# A nanobody against the carrier domain of surfactin synthase subunit 1

The site on the carrier domain of Bacillus subtilis surfactin synthase subunit 1 mixes greasy and polar chemistry in a small space. Its helices present the hydrophobic Phe30, Leu37, Met40, Leu56 and Phe60 alongside Ser36 and the charged Asp31 and Lys57, while loops add His28, Gly33, Gly34 and His35. A binder has to cover the nonpolar surface without leaving polar groups buried and unpaired.

Target sequence: APRNGTEQKVADIWAQVLQAEQVGAYDHFFDIGGHSLAGMKMLALVHQELGVELSLKDLFQSPTVEGLAQVIASAE

Starting nanobody: QVQLQESGGGSVQAGGSLRLSCVASGSFRSVLMHDWYRQAPGKQRELVAGINDRGRTNYGDFVKGRFTISRDNAKNTVYLQMDSLKPEDTAVYYCAAIALDYDGDIRFYWGHGTQVTVSS

Residues are numbered sequentially along each chain, not by an antibody scheme. Every structure and binding verdict here comes from computation, not experiment.

At the start, the binder's Asp35 and Tyr37 hydrogen bond to the target stretch from His35 to Leu37. CDR2 meets the target's His28, Asp31 and Gly33, and CDR3 lies across its Met40, Leu56, Lys57 and Phe60.

## The aromatic patch and the rim at His28

Swapping in leucine in place of Met33 and histidine in place of Ile98 is predicted to leave the nanobody a far weaker binder. Leu33 keeps methionine's contacts with the target's Phe30 and His35 and also reaches Ser36 and Phe60. His98 touches the target's Ser36, Leu56 and Phe60, as isoleucine does, and adds a hydrogen bond to Ser36. A polar ring between leucine and phenylalanine may cost more to bury than that bond repays, but this variant cannot separate the edits. Neither is kept.

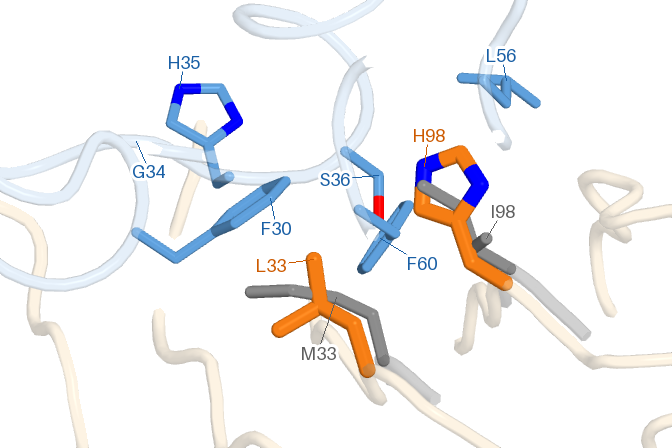
Leucine in place of Met33 and histidine in place of Ile98 near the target's Phe30, His35, Ser36, Leu56 and Phe60, with old side chains gray, new ones orange and target residues blue. In every panel, a dashed line is a polar contact in that particular model; the discussion ignores those that don't recur across predictions.

With lysine in place of Arg54, predicted binding is on par with that of the best design so far, still the starting one. Arginine rests against the target's His28, hydrogen bonds to it and forms a salt bridge with Asp31. Lysine keeps the charge but makes no lasting contact. These interactions may be worth little, as is common where water competes for polar groups. Arg54 stays.

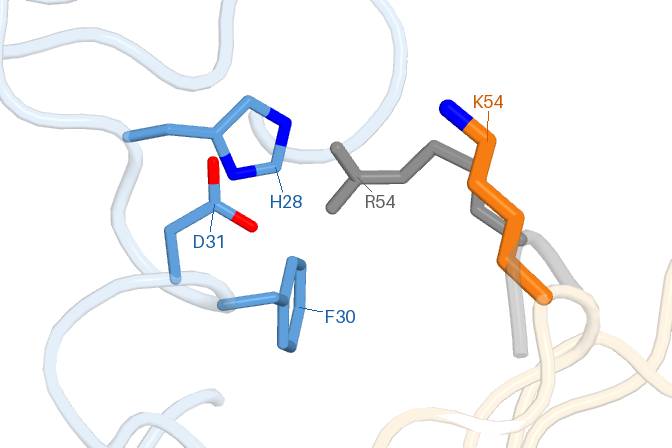
Lysine in place of Arg54, with the target's His28, Phe30 and Asp31.

Once it takes leucine in place of Met33 and histidine in place of Arg54, the nanobody is expected to bind more loosely. Leu33 adds the target's Ser36 to its contacts with Phe30 and His35, while His54 lets go of His28 and Asp31. Lysine gives up those same contacts without penalty, so their loss is an incomplete explanation. The missing positive charge near Asp31 could matter, though neither edit is isolated. Both are dropped.

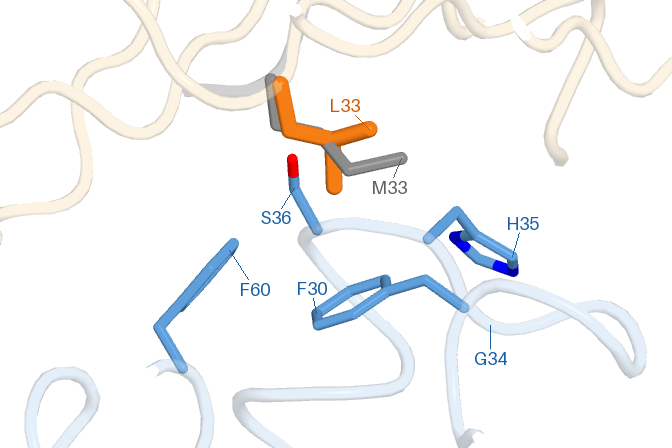
Leucine in place of Met33, with the target's Phe30, Gly34, His35, Ser36 and Phe60.

## CDR3 along Leu56, Lys57 and Phe60

Carrying glutamine in place of Ile106 and proline in place of Arg107, the modelled complex appears far less stable than the best design so far. Ile106 lies against the target's Leu56, Lys57 and Phe60. Glutamine loses Phe60 and gains a hydrogen bond to the Lys57 backbone, while the binder's Gly104 loses its own bond to Lys57. Arg107 only grazes the target's Leu56, and proline makes no regular contact. A polar group on a greasy surface, a loop constrained by proline, or both could be responsible, and the pair is discarded.

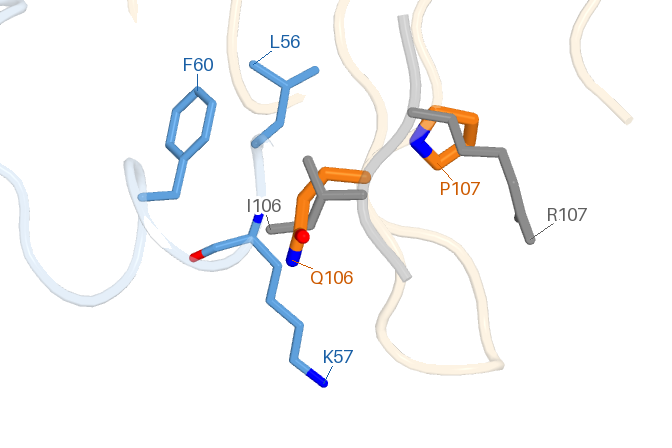
Glutamine in place of Ile106 and proline in place of Arg107, beside the target's Leu56, Lys57 and Phe60.

Swapping in glycine in place of both Asp105 and Ile106 gives a weaker predicted binder. Asp105 has only a marginal contact with the target's Lys57, which disappears. Gly106 merely brushes Leu56 and Lys57, and elsewhere the binder's Arg54 stops resting against the target's His28. Adjacent glycines remove side-chain surface and probably loosen the loop, either of which could hurt. The starting design stands.

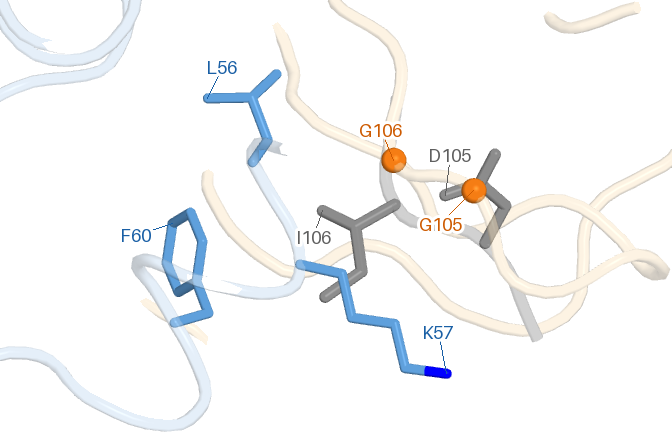
Glycine in place of Asp105 and Ile106, beside the target's Leu56, Lys57 and Phe60.

## The edges of the interface

Computed binding with lysine in place of Arg56 matches that of the best design so far. Both side chains lie against the target's Asp31 and hydrogen bond to its backbone. A long, flexible chain ending in an amine seems able to do the same job as arginine here. The edit is not carried forward.

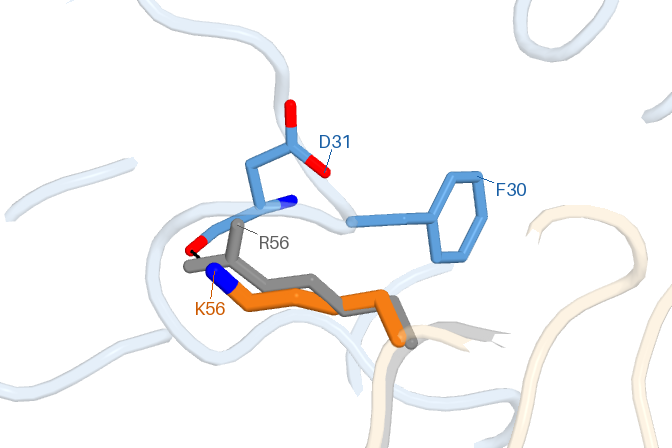
Lysine in place of Arg56, with the target's Phe30 and Asp31.

Once the variant has proline in place of Leu32 and threonine in place of Arg54, it is predicted to bind far more loosely. Pro32 still touches the target's Phe60, as leucine does, while the short Thr54 engages neither His28 nor Asp31. Position 54 again loses its charge, and proline may also strain CDR1 in ways the contacts do not show. The blame cannot be divided, and neither edit stays.

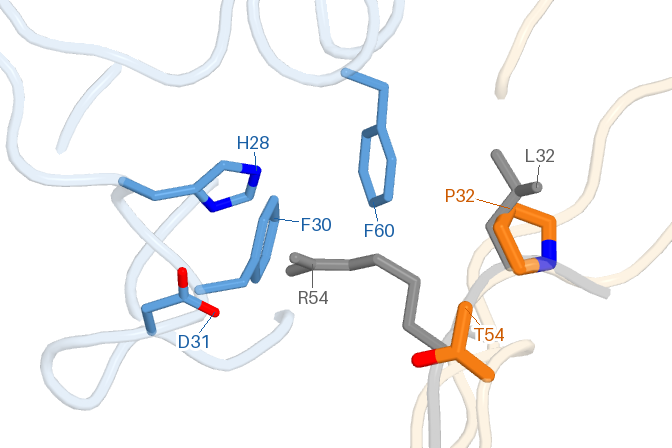
Proline in place of Leu32 and threonine in place of Arg54, with the target's His28, Phe30, Asp31 and Phe60.

Carrying aspartate in place of Gly104, the complex appears about as stable in the model as the best design so far. The hydrogen bond to the target's Lys57 comes from the binder's backbone, and it survives the edit. A carboxylate near lysine could in principle form a salt bridge, but none appears. The side chain seems to add little, and Gly104 remains.

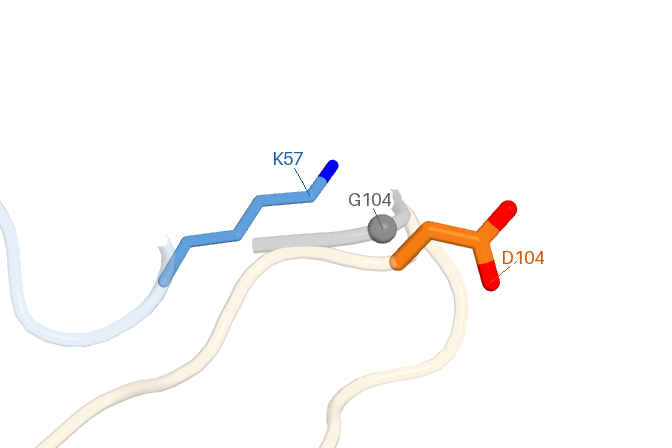
Aspartate in place of Gly104, next to the target's Lys57.

Swapping in isoleucine in place of Leu32 and tryptophan in place of Phe108 is expected to leave a much weaker binder. Beforehand, Leu32 touches the target's Phe60, and Phe108 its Ser36 and Met40. The variant has no reliably modelled position on the target, so its contacts cannot explain the result. The larger indole may crowd the helix, or isoleucine's branch near the backbone may disturb CDR1. Both edits are set aside.

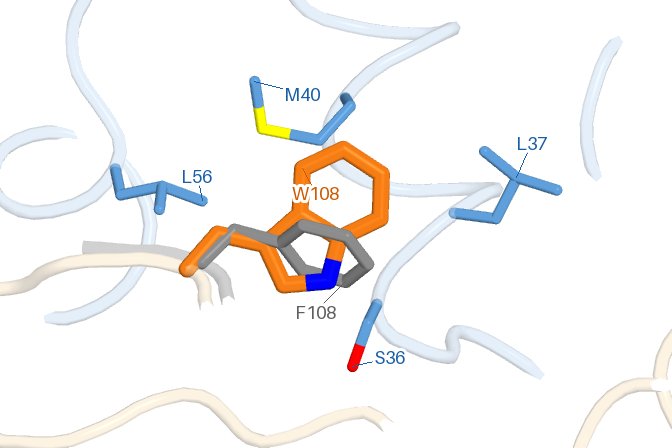
Tryptophan in place of Phe108, with the target's Ser36, Leu37, Met40 and Leu56.

With asparagine in place of Arg56, modelled binding is level with that of the best design so far. Arginine's packing and backbone hydrogen bond at the target's Asp31 give way to a hydrogen bond from the shorter amide to that same residue. Neither length nor positive charge seems essential at this position. Arg56 is retained.

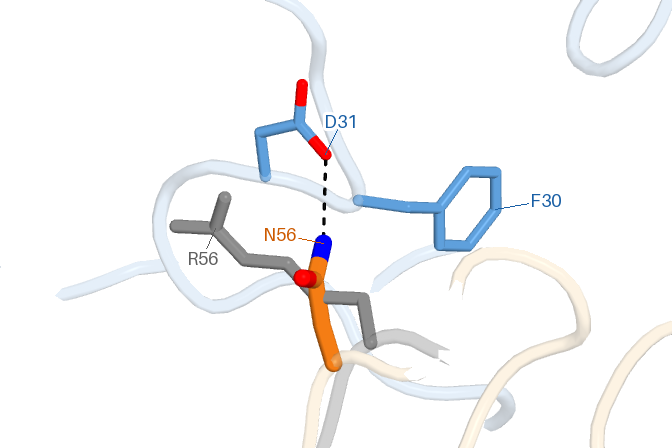
Asparagine in place of Arg56, with the target's Phe30 and Asp31.

## Ser36 and the hydrophobic surface around it

Once alanine in place of Asp35 and methionine in place of Ile106 are introduced, the nanobody is predicted to hold the target much more loosely. Asp35 hydrogen bonds to both the backbone and side chain of the target's Ser36, which alanine's methyl group cannot do. No dependable arrangement emerges for the complex, so whether methionine could take over isoleucine's contacts with the target's Leu56, Lys57 and Phe60 is unknown. The missing carboxylate is a plausible but unproven cause, and the pair is rejected.

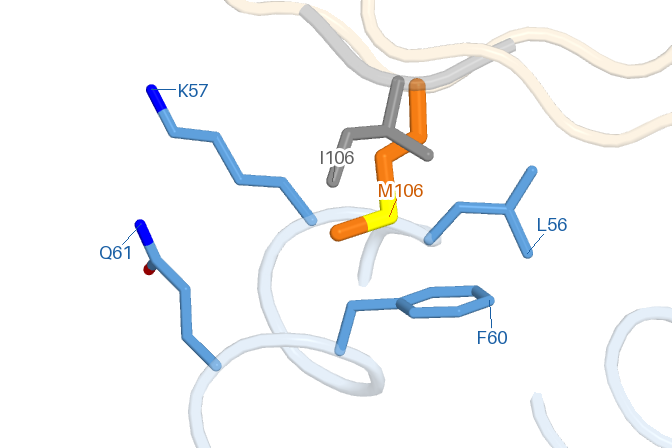
Methionine in place of Ile106, overlaid on the earlier design's pose, with the target's Leu56, Lys57, Phe60 and Gln61.

Carrying asparagine in place of Asp35 as its only edit, the modelled complex appears far less stable than the best design so far. Asparagine still bonds to the backbone and side chain of the target's Ser36, and the only loss is the packing of the binder's Arg54 against the target's His28. The contacts hardly account for so large an effect. Ser36 sits at the start of a helix, where free backbone NH groups favor a negative partner, so charge is a reasonable suspect. Asp35 stays.

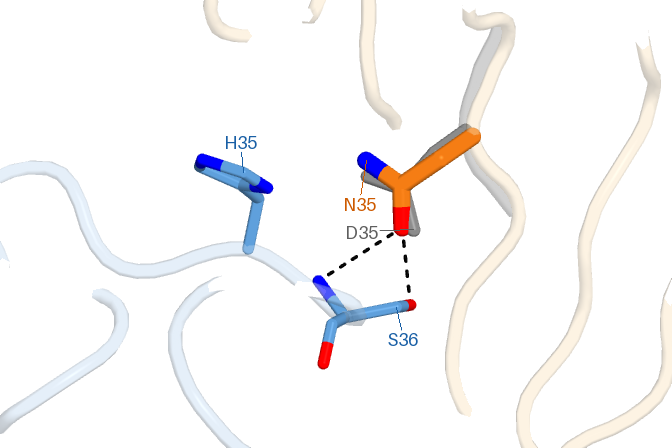
Asparagine in place of Asp35, facing the target's His35 and Ser36.

Swapping in leucine in place of Phe108 makes the nanobody a stronger predicted binder. Phenylalanine touches the target's Ser36 and Met40, whereas leucine touches only Met40. The smaller side chain may keep the useful hydrophobic contact while easing crowding beside the serine. That would fit the tryptophan variant too, although it carries a second edit. The design with Leu108 becomes the best design so far.

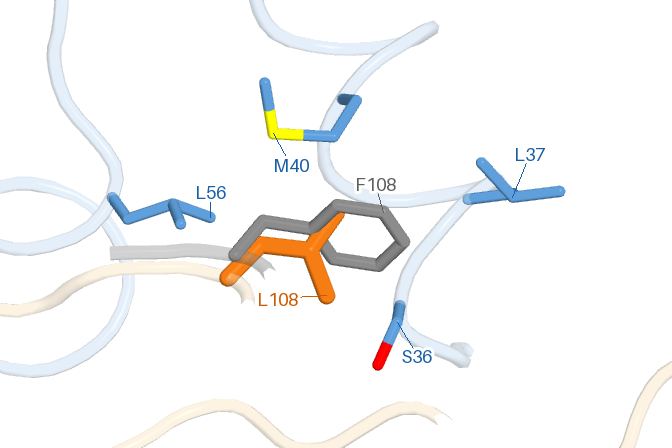
Leucine in place of Phe108, with the target's Ser36, Leu37, Met40 and Leu56.

With leucine in place of Met33 and valine in place of Ile106, computed binding is better than that of the best design so far. Leu33 keeps the target's Phe30 and His35 and gains Phe60. Val106 keeps Leu56 and Lys57 but releases Phe60, so contact with that ring shifts from CDR3 to CDR1. Leu33 also appears in two weaker variants, which suggests that its partners there are at fault or that it needs this context. Neither edit earns the credit alone, and both are carried forward with Leu108.

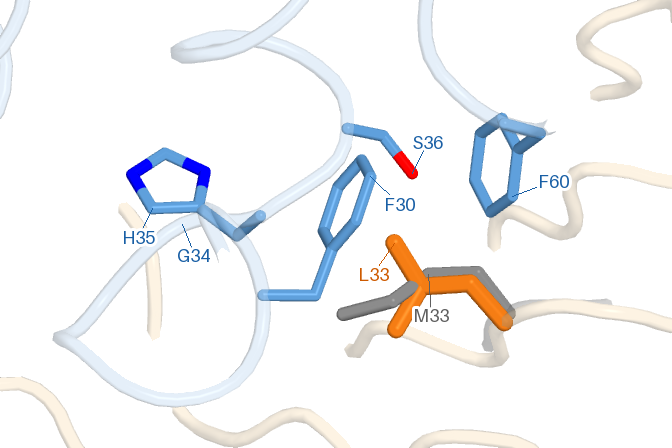
Leucine in place of Met33, among the target's Phe30, Gly34, His35, Ser36 and Phe60.

## Polar contacts at Ser36 and Asp31

Once asparagine in place of Asp35 is tried on this updated design, the nanobody is predicted to bind far more loosely. The hydrogen bonds to the target's Ser36 persist, but aspartate's contact with His35 goes. The binder's Arg56 trades its backbone bond to the target's Asp31 for a salt bridge, and its Asn58 leaves the target's Gly33. A large penalty on both backgrounds strengthens the inference that the carboxylate itself matters. The edit is dropped.

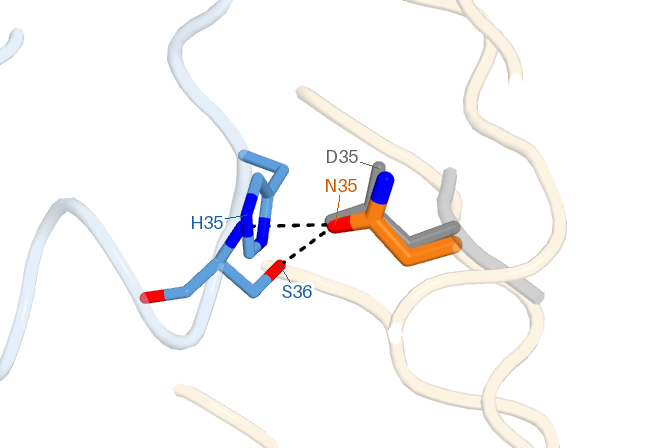
Asparagine in place of Asp35, with the target's His35 and Ser36.

Carrying lysine in place of Arg56, the predicted complex appears as stable as the best design so far. Lysine still lies against the target's Asp31 but this time lacks the backbone hydrogen bond, which suggests that the bond contributes little. Arg56 is kept.

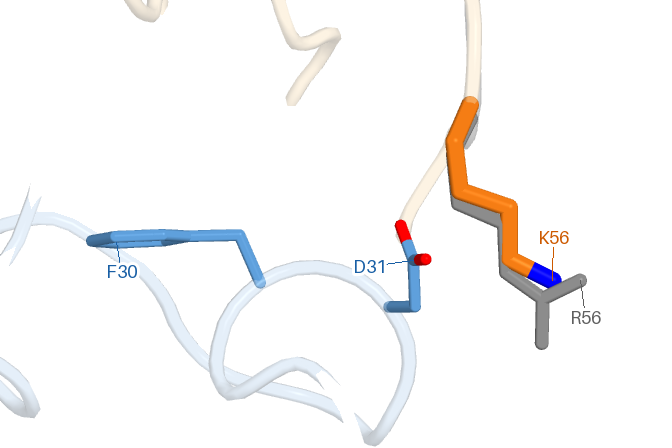
Lysine in place of Arg56, beside the target's Phe30 and Asp31.

## What this target wants

The best design overall carries leucine in place of Met33, valine in place of Ile106 and leucine in place of Phe108. It is predicted to bind far better than the start, with a confidently modelled interface.

Final nanobody: QVQLQESGGGSVQAGGSLRLSCVASGSFRSVLLHDWYRQAPGKQRELVAGINDRGRTNYGDFVKGRFTISRDNAKNTVYLQMDSLKPEDTAVYYCAAIALDYDGDVRLYWGHGTQVTVSS

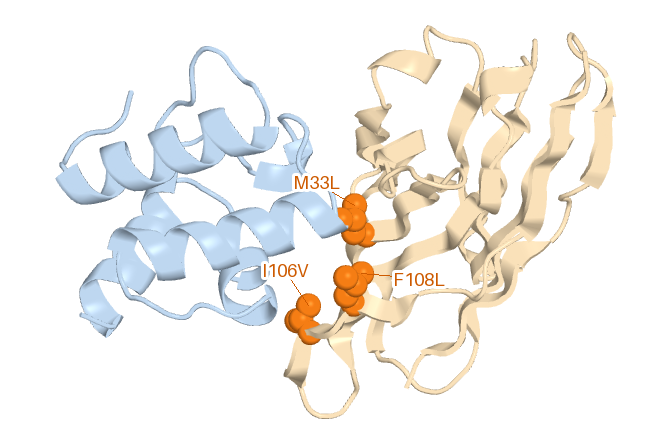
The whole final complex, with the target pale blue, the binder pale orange and side chains that differ from the start as orange spheres.

The predictions favor aspartate at binder position 35, facing the target's Ser36, where even asparagine is a poor substitute. Around it they favor modest aliphatic side chains: Leu108 against the target's Met40, and Leu33 together with Val106 across its Phe30, His35, Leu56, Lys57 and Phe60. The binder's Leu32 and Ile98 also cover the target's Phe60, and are edited only in pairs that fare badly. Its Tyr37, Leu47, Asn58 and Trp110 contact the target but remain untested.

The edges appear more forgiving. Binder position 54 accepts arginine or lysine, position 56 also takes asparagine, and position 104 takes glycine or aspartate. The clearest thing to avoid is removing the charge at 35. On evidence from paired edits only, the predictions also disfavor polar groups at 98 or 106, a larger ring at 108, an uncharged residue at 54, and prolines or adjacent glycines in the contacting loops.